Shaping a nanobody against a Ryr domain protein

The starting design is a nanobody that rests all three of its binding loops, CDR1, CDR2 and CDR3, against a ryanodine receptor Ryr domain-containing protein from Maricaulaceae. Every structure and binding effect described here is computed, and none has been measured at the bench.

Target sequence: MRGQKIWRRSKLTEPGIDQNRLLLIAHVCHEAMRAYRAALGEDELPPWDEAEPWQVESTLAAVRFRMAHPDAPPGVQHEQWMEEKRASGWRHGAVRDNARKMHPMMMPFNDLPDTEKRKDVLIQKVVDAFLEDV

Starting nanobody: QVQLVESGGGLVQAGGSLRLSCAASGRTSDIARMGWFRQAPGKERDIVAAIYWKDDFKYYADSVKGRFTISRDNAKNTVYLQMNSLKPEDTAVYYCNAKSLLYPTGKYRSSWGQGTQVTVSS

Backbone model:
């Protein structure tokens, strides 16, 4: 005979936007990336409804970052990611190695392959399209 | 509904310094970013520096890195641009901009100041 807790939607964690709209933007970003990776012949992402929790959180983090950094040049998000990784001991390595903290994209944004740059730009363009006042 | 008032422009010799100020008033709680843009005659308006409200991240155009510093005074809703080692190519009208992210729509809204002239003589 114990009551159960019901999460209240009013306790959203991100001020300044409705949680349902944030999730909508993240959903569109995920599916756009999924389609782009498929067009490139890369490994398939699962559909949004089947994405792993870490994939959902990664997409939400990217959306939140762009929302908080309007008009920032395309590479700002990548450079901030690198700075966080570097502070945690990560460095460049040709193959991702979590145990050795090596990542192939630990390089300046302008040195990234164009396909990798376009992935960041894709997310930024989707977010901007939802948020621009027209 | 953010009003911006710039001050601090003027004429200065190359190598000199100026400090621009931009005071924001009105609906300032939604501001996501304040920044400085500049426009020289016949050129497009370009970003110079920005400060992002949520994490205090600061962005500088390559042409001003190491010479210009953006900062803010939260109590006064004011941003500053300290411009050191000024060059003739820094001559432009400098505009303050505030970009707000409006709740609950999640839409951006820009507000612009009137601009302040900075002239750097050789």
């Amino acid at each position: 005979m114990r009551g159960q807790k019901i999460w209240r939607r009013s306790k959203l964690t991100e001020p300044g936007i409705d949680q349902n709209r944030l999730l909508l933007i993240a959903h569109v970003c995920h599916e756009a990336m999924r389609a782009y990776r498929a067009a490139l012949g890369e490994d398939e992402l699962p559909p949004w409804d089947e994405a792993e929790p870490w994939q959902v959180e990664s997409t939400l983090a990217a959306v939140r970052f762009r929302m908080a950094h309007p008009d920032a040049p395309p590479g700002v998000q990548h450079e901030q990611w690198m700075e966080e990784k570097r502070a945690s001991g990560w460095r460049h390595g040709a193959v991702r190695d979590n145990a050795r903290k090596m990542h192939p994209m630990m390089m300046p944004f302008n040195d990234l392959p164009d396909t990798e740059k376009r992935k960041d730009v894709l997310i930024q363009k989707v977010v901007d399209a939802f948020l621009e006042d027209v | 509904q953010v009003q911006l008032v710039e001050s601090g422009g003027g004429l200065v010799q190359a190598g000199g310094s100026l400090r621009l100020s931009c005071a924001a008033s009105g609906r300032t709680s939604d501001i996501a970013r304040m920044g400085w843009f500049r426009q020289a005659p016949g050129k497009e308006r370009d970003i110079v520096a920005a400060i992002y409200w949520k994490d205090d991240f600061k962005y500088y155009a390559d042409s001003v890195k190491g010479r210009f510093t953006i900062s803010r005074d939260n109590a006064k809703n004011t941003v500053y641009l300290q411009m050191n080692s000024l060059k003739p190519e820094d001559t432009a009208v400098y505009y303050c901009n505030a970009k707000s992210l409006l709740y609950p729509t999640g839409k951006y809204r820009s507000s612009w100041g009137q601009g302040t002239q900075v002239t750097v003589s050789s």

Numbering runs sequentially along each chain and follows no antibody scheme. The loops converge on target Pro70, while binder Arg33 and Lys99 form salt bridges with the neighboring target Asp71. CDR2 lies along target His69, and CDR3 covers target Met67 and Leu131 and extends toward Arg21.

What happens when p.Thr105Ile puts a hydrophobic side chain into CDR3? The candidate scores above the starting design and becomes the parent, the design on which further edits are made. Position 105 keeps its backbone hydrogen bond to target Arg21, and binder Gly106 gains one. Since the isoleucine side chain finds no steady partner on the target, it may act by adjusting the loop's shape.

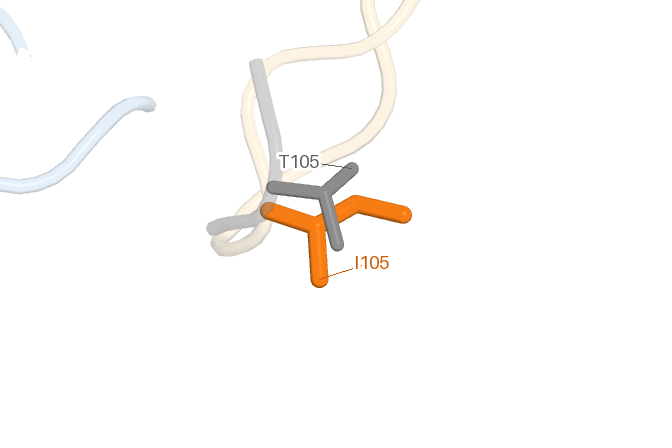
The p.Thr105Ile site, with the old side chain gray and the new one orange; target residues, blue in close-ups, are too distant to appear here. Throughout, dashed lines are the polar contacts of just the one model drawn; the text counts only contacts that most of the models share.

How does p.Trp53Val, which shrinks a bulky CDR2 residue, fare? It outperforms the parent in silico and is carried forward. Neither residue touches the target steadily, so direct contacts do not explain the gain. The pose shifts and binder Lys107 gains a hydrogen bond to the backbone of target Glu132, suggesting an indirect effect.

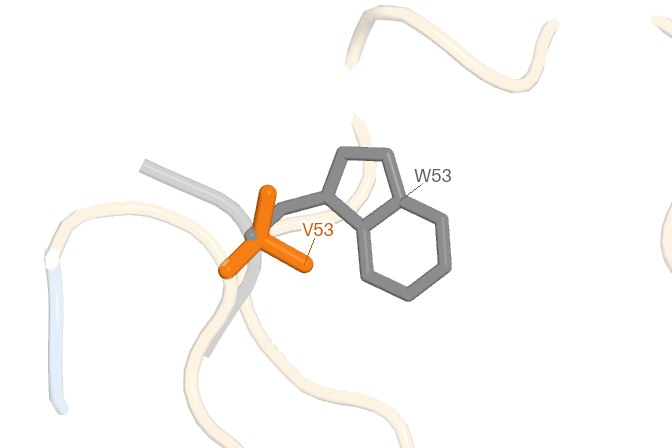
The p.Trp53Val site, with no target residue near enough to draw.

What does p.Tyr52Gln do in the same loop? It is predicted to be strongly deleterious and is dropped. Tyrosine lies against target His69, Pro70 and Ala72, hydrogen bonding to the backbone at Pro70 and Ala72. Glutamine retains only the His69 contact, and binder Lys54 leaves target Ala68. A flexible amide apparently cannot cover this target loop as the ring does.

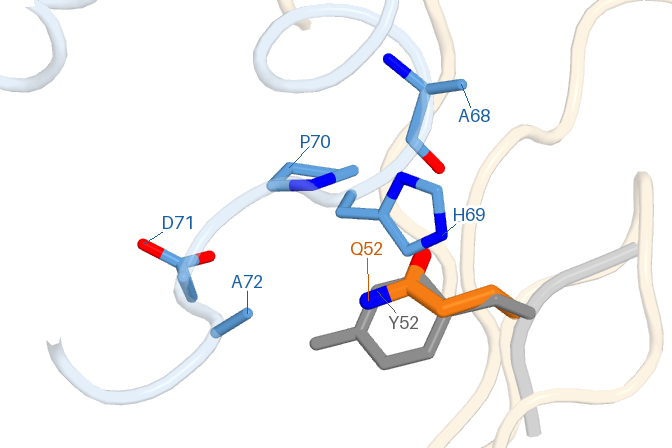
The edit p.Tyr52Gln beside target His69, Pro70 and Ala72.

What if p.Gly106Leu adds a side chain in CDR3? The candidate scores level with the parent, so glycine stays. Leucine leans against target Arg21 in place of the backbone hydrogen bond. As the pose shifts, binder Lys99 moves a salt bridge from target Glu132 to Asp133. These exchanges may roughly cancel.

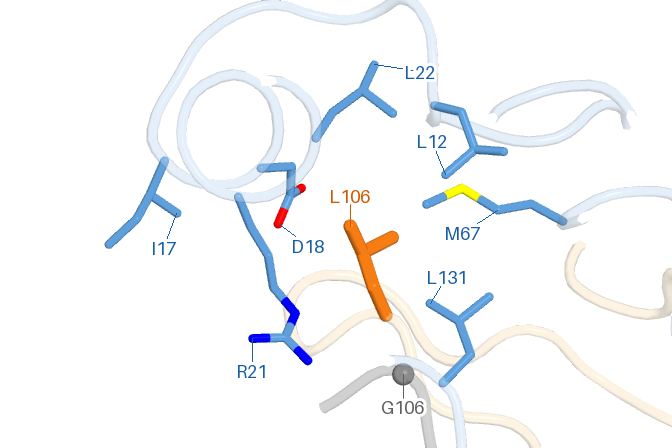
The edit p.Gly106Leu near target Asp18, Arg21 and Leu22.

How does the design respond to p.Tyr108Glu in CDR3? It is far less likely to bind, by the model, and the edit is discarded. Tyrosine nestles among target Met67, Pro70, Leu131 and Glu132 and hydrogen bonds to the backbone of target Arg66 and Met67. The glutamate candidate cannot be placed reliably on the target, so its contacts are unknown. Replacing a large ring with a charge in this mostly nonpolar patch is a plausible cause.

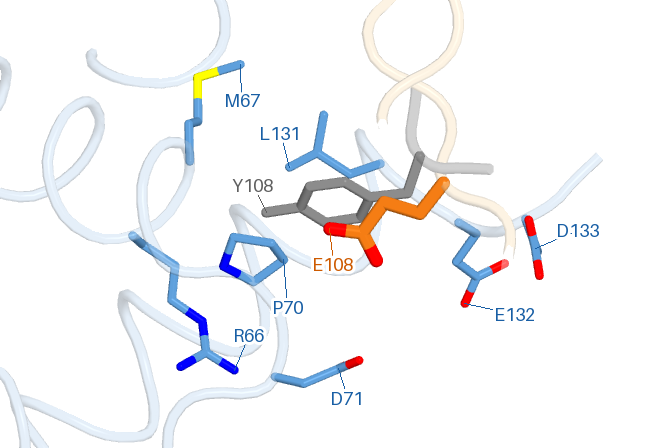
The edit p.Tyr108Glu with target Met67, Pro70, Leu131 and Glu132.

What comes of lengthening a CDR2 acid with p.Asp55Glu? The candidate underperforms in silico and is set aside. Both acids hydrogen bond to target His69, but glutamate no longer rests against that ring and touches target Leu12 instead. The pose shifts, separating binder Lys54 from target Ala68 and binder Leu101 from target Leu131. The extra length seems to disturb the fit.

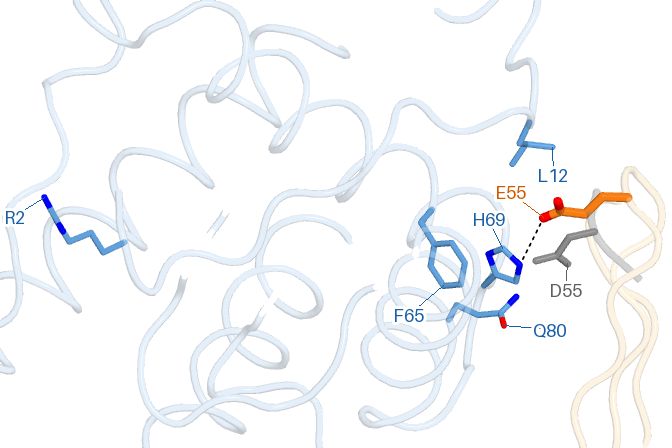
The edit p.Asp55Glu near target Leu12 and His69.

And a polar side chain in CDR3, through p.Gly106Asn? The edit is predicted to be neutral and is not kept. Asparagine hydrogen bonds to the backbone of target Gly16 and Asp18 and touches target Arg21 and Met67. However, the shifted pose loses glycine's bond to Arg21 and the salt bridge from binder Lys99 to target Glu132. Local gains appear to be paid for elsewhere.

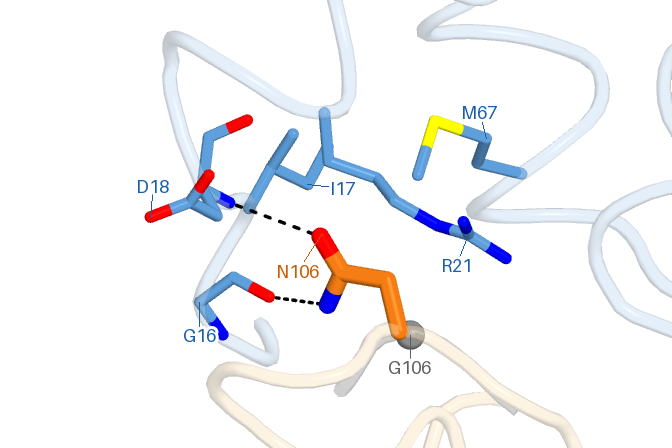
The edit p.Gly106Asn among target Gly16, Asp18, Arg21 and Met67.

What follows when p.Lys107Arg exchanges one positive CDR3 residue for another? The candidate is about as likely to bind as the parent, by the model, and lysine remains. Lysine touches target Leu131 and bonds to the Glu132 backbone, but sits near the like charge of target Arg21. Arginine trades all this for a salt bridge with target Asp133, apparently an even exchange.

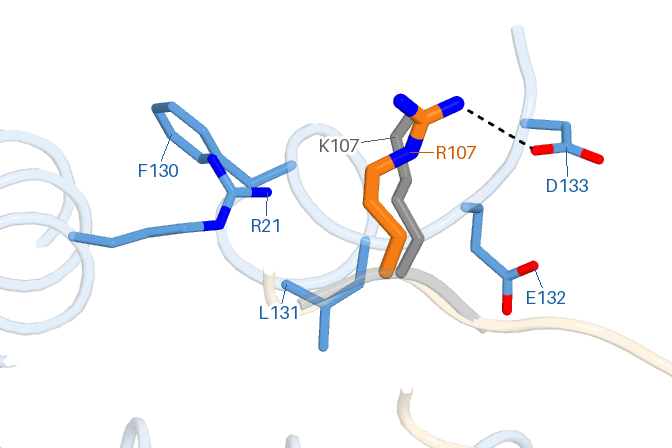
The edit p.Lys107Arg with target Arg21, Leu131, Glu132 and Asp133.

Where does p.Tyr52His, a smaller ring in CDR2, leave the design? It scores below the parent, which keeps its tyrosine. Histidine holds the contact with target His69 and the hydrogen bond to the Pro70 backbone, but loses the packing against Pro70 and all contact with Ala72. Retaining that hydrogen bond may be why it suffers less than glutamine.

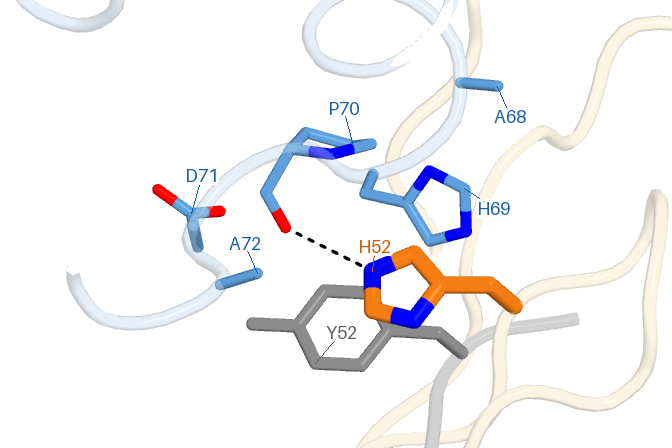
The edit p.Tyr52His beside target His69, Pro70 and Ala72.

What is the effect of p.Phe57Leu, further along CDR2? The candidate matches the parent in silico and is not adopted. Leucine preserves phenylalanine's contact with target Val76 and also meets Gln80, while the shifted pose costs binder Lys107 its bond to target Glu132. Nonpolar bulk seems sufficient here, with or without a ring.

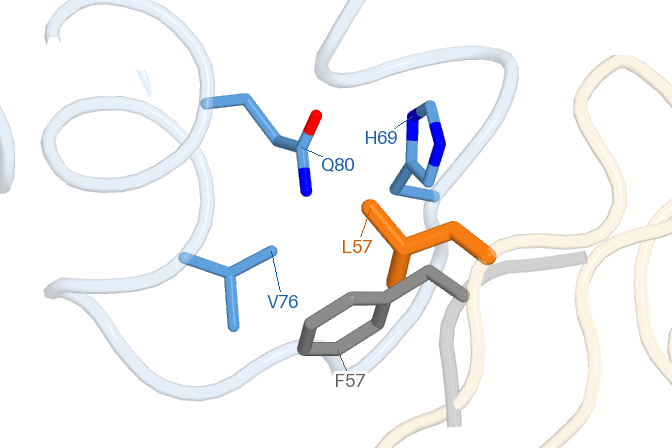
The edit p.Phe57Leu near target His69, Val76 and Gln80.

What happens when p.Asp55Thr in CDR2 arrives together with p.Tyr103Arg, p.Gly106Leu and p.Tyr108Trp in CDR3? The combination is predicted to be beneficial and becomes the parent. Thr55, short like aspartate, still touches and hydrogen bonds to target His69. Arg103 exchanges tyrosine's contacts with target Pro15, Gly16 and Ile17 for a salt bridge to Asp18. Leu106 gives up glycine's backbone bond and settles against target Asp18, Arg21 and Leu22.

The larger ring of binder Trp108 occupies the same patch as tyrosine and extends to target Asp128, keeping the hydrogen bond to the Met67 backbone but losing that to Arg66. The pose also shifts. No single edit can take the credit, and p.Gly106Leu, the only one tried alone, is predicted to be neutral by itself.

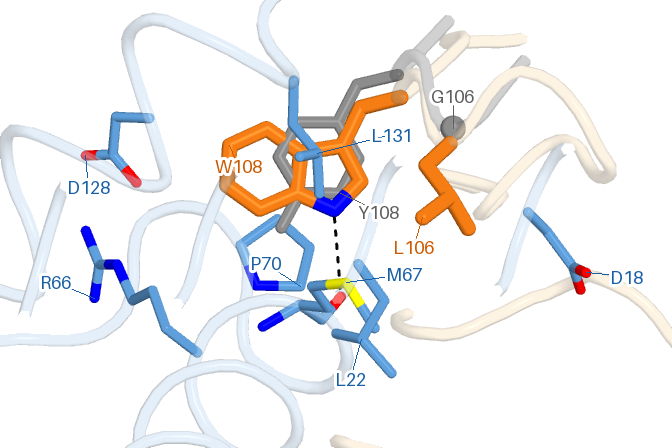
The edits p.Tyr108Trp and p.Gly106Leu with target Asp18, Leu22, Met67, Pro70, Asp128 and Leu131.

How does p.Ala32Val, a modest enlargement in CDR1, compare? It scores about the same as the new parent, so alanine stays. Both residues touch target Ala68 and Pro70. Valine seems to fit without finding a new partner, and gains elsewhere, such as binder Phe57 meeting target Pro73, bring no predicted advantage.

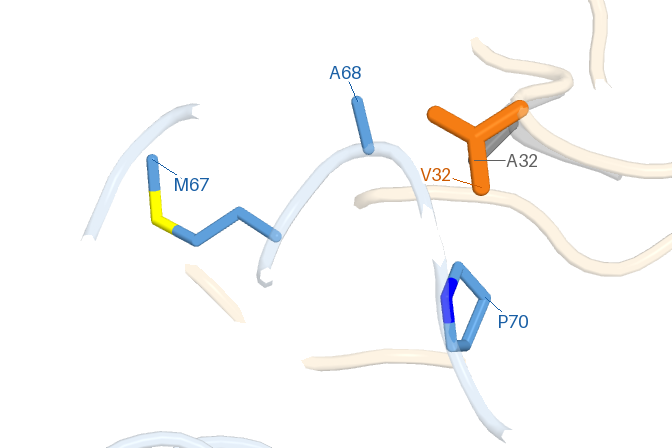
The edit p.Ala32Val beside target Met67, Ala68 and Pro70.

What if p.Pro104Met replaces a rigid CDR3 residue with a flexible one? The predicted effect is neutral, and the parent is unchanged. The position's contact moves from target Asp18 to Gly16. Binder Arg103 gains a salt bridge with target Glu14, while binder Lys99 switches from target Glu132 to Asp133. The loop does not appear to depend on proline's stiffness.

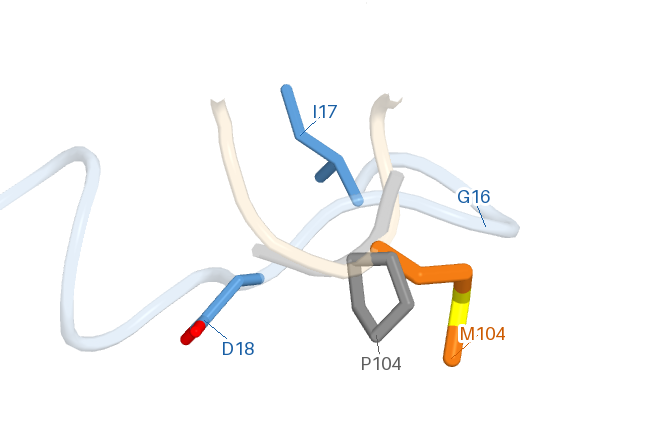
The edit p.Pro104Met near target Gly16, Ile17 and Asp18.

How does a larger CDR2 ring, from p.Tyr52Trp, perform? It is on a par with the parent in silico and is not carried forward. Tryptophan loses the packing against target Pro70 and the hydrogen bond to Ala72, yet still touches His69 and Ala72 and bonds to the Pro70 backbone. Although glutamine and histidine were tried on an earlier parent, the comparison suggests that reaching Ala72 while keeping the Pro70 bond matters.

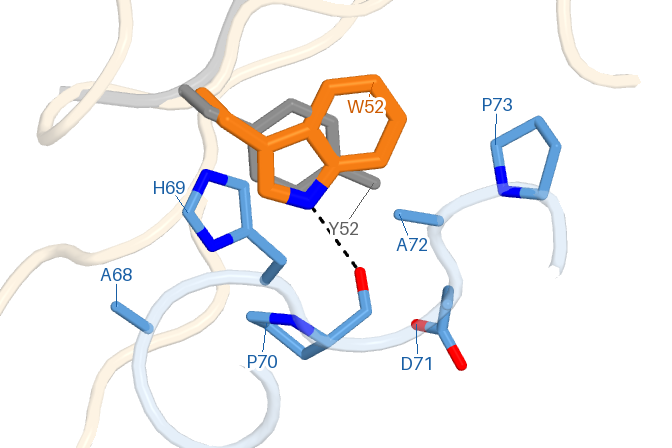
The edit p.Tyr52Trp beside target His69, Pro70, Ala72 and Pro73.

What results from making a CDR3 side chain polar with p.Leu101Gln? The candidate is less likely to bind, by the model, and leucine is retained. Both residues touch target Met67, but an amide is probably a poorer partner for that greasy side chain. Binder Lys99 and Trp108 also lose contacts with target Glu132, though the same losses are tolerated with p.Pro104Met.

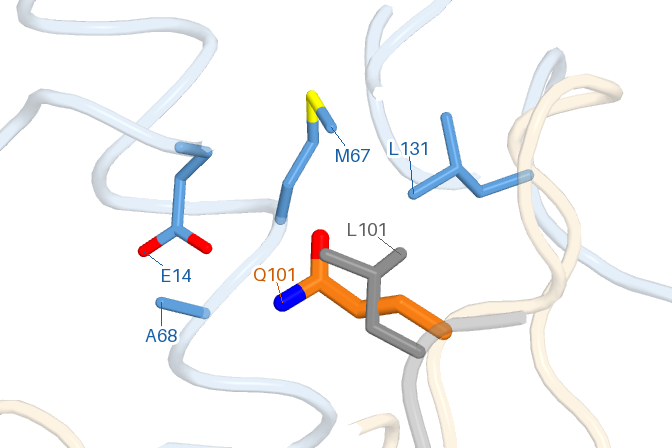
The edit p.Leu101Gln near target Met67, Ala68 and Leu131.

The best design overall carries p.Trp53Val, p.Asp55Thr, p.Tyr103Arg, p.Thr105Ile, p.Gly106Leu and p.Tyr108Trp. It scores far above the starting design, and its interface is predicted with confidence.

Final nanobody: QVQLVESGGGLVQAGGSLRLSCAASGRTSDIARMGWFRQAPGKERDIVAAIYVKTDFKYYADSVKGRFTISRDNAKNTVYLQMNSLKPEDTAVYYCNAKSLLRPILKWRSSWGQGTQVTVSS

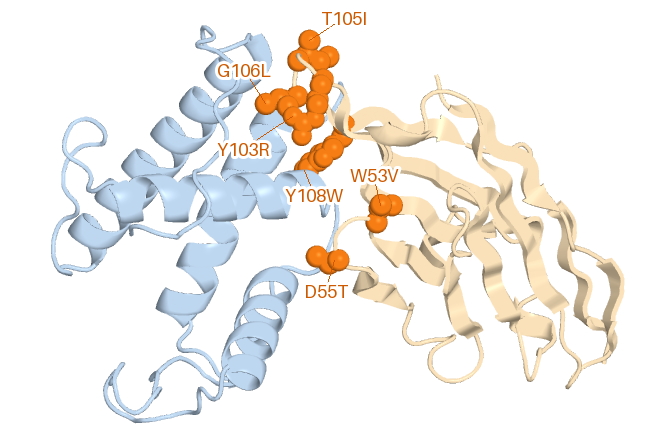
The whole final complex, with the target pale blue, the binder pale orange and the side chains that differ from the start as orange spheres.

The predictions favor a binder anchored by large aromatic residues: tyrosine or tryptophan at 52, spanning target His69 to Ala72, and tryptophan or tyrosine at 108, among target Met67, Pro70 and Leu131. They also favor a nonpolar residue at 101 against target Met67 and a short hydrogen-bonding residue at 55 beside target His69. Binder Arg33 and Lys99 pair with target Asp71, though no edit tests them.

Binder Val53 and Ile105 are favored, probably for indirect reasons, while Arg103 and Leu106 are supported only as part of a combination. Binder positions 32, 57, 104, 106 and 107 tolerate the single edits tried without predicted gain. The changes to avoid, by the model, are a smaller side chain at 52, a longer acid at 55, a polar amide at 101 and a negative charge in place of the ring at 108.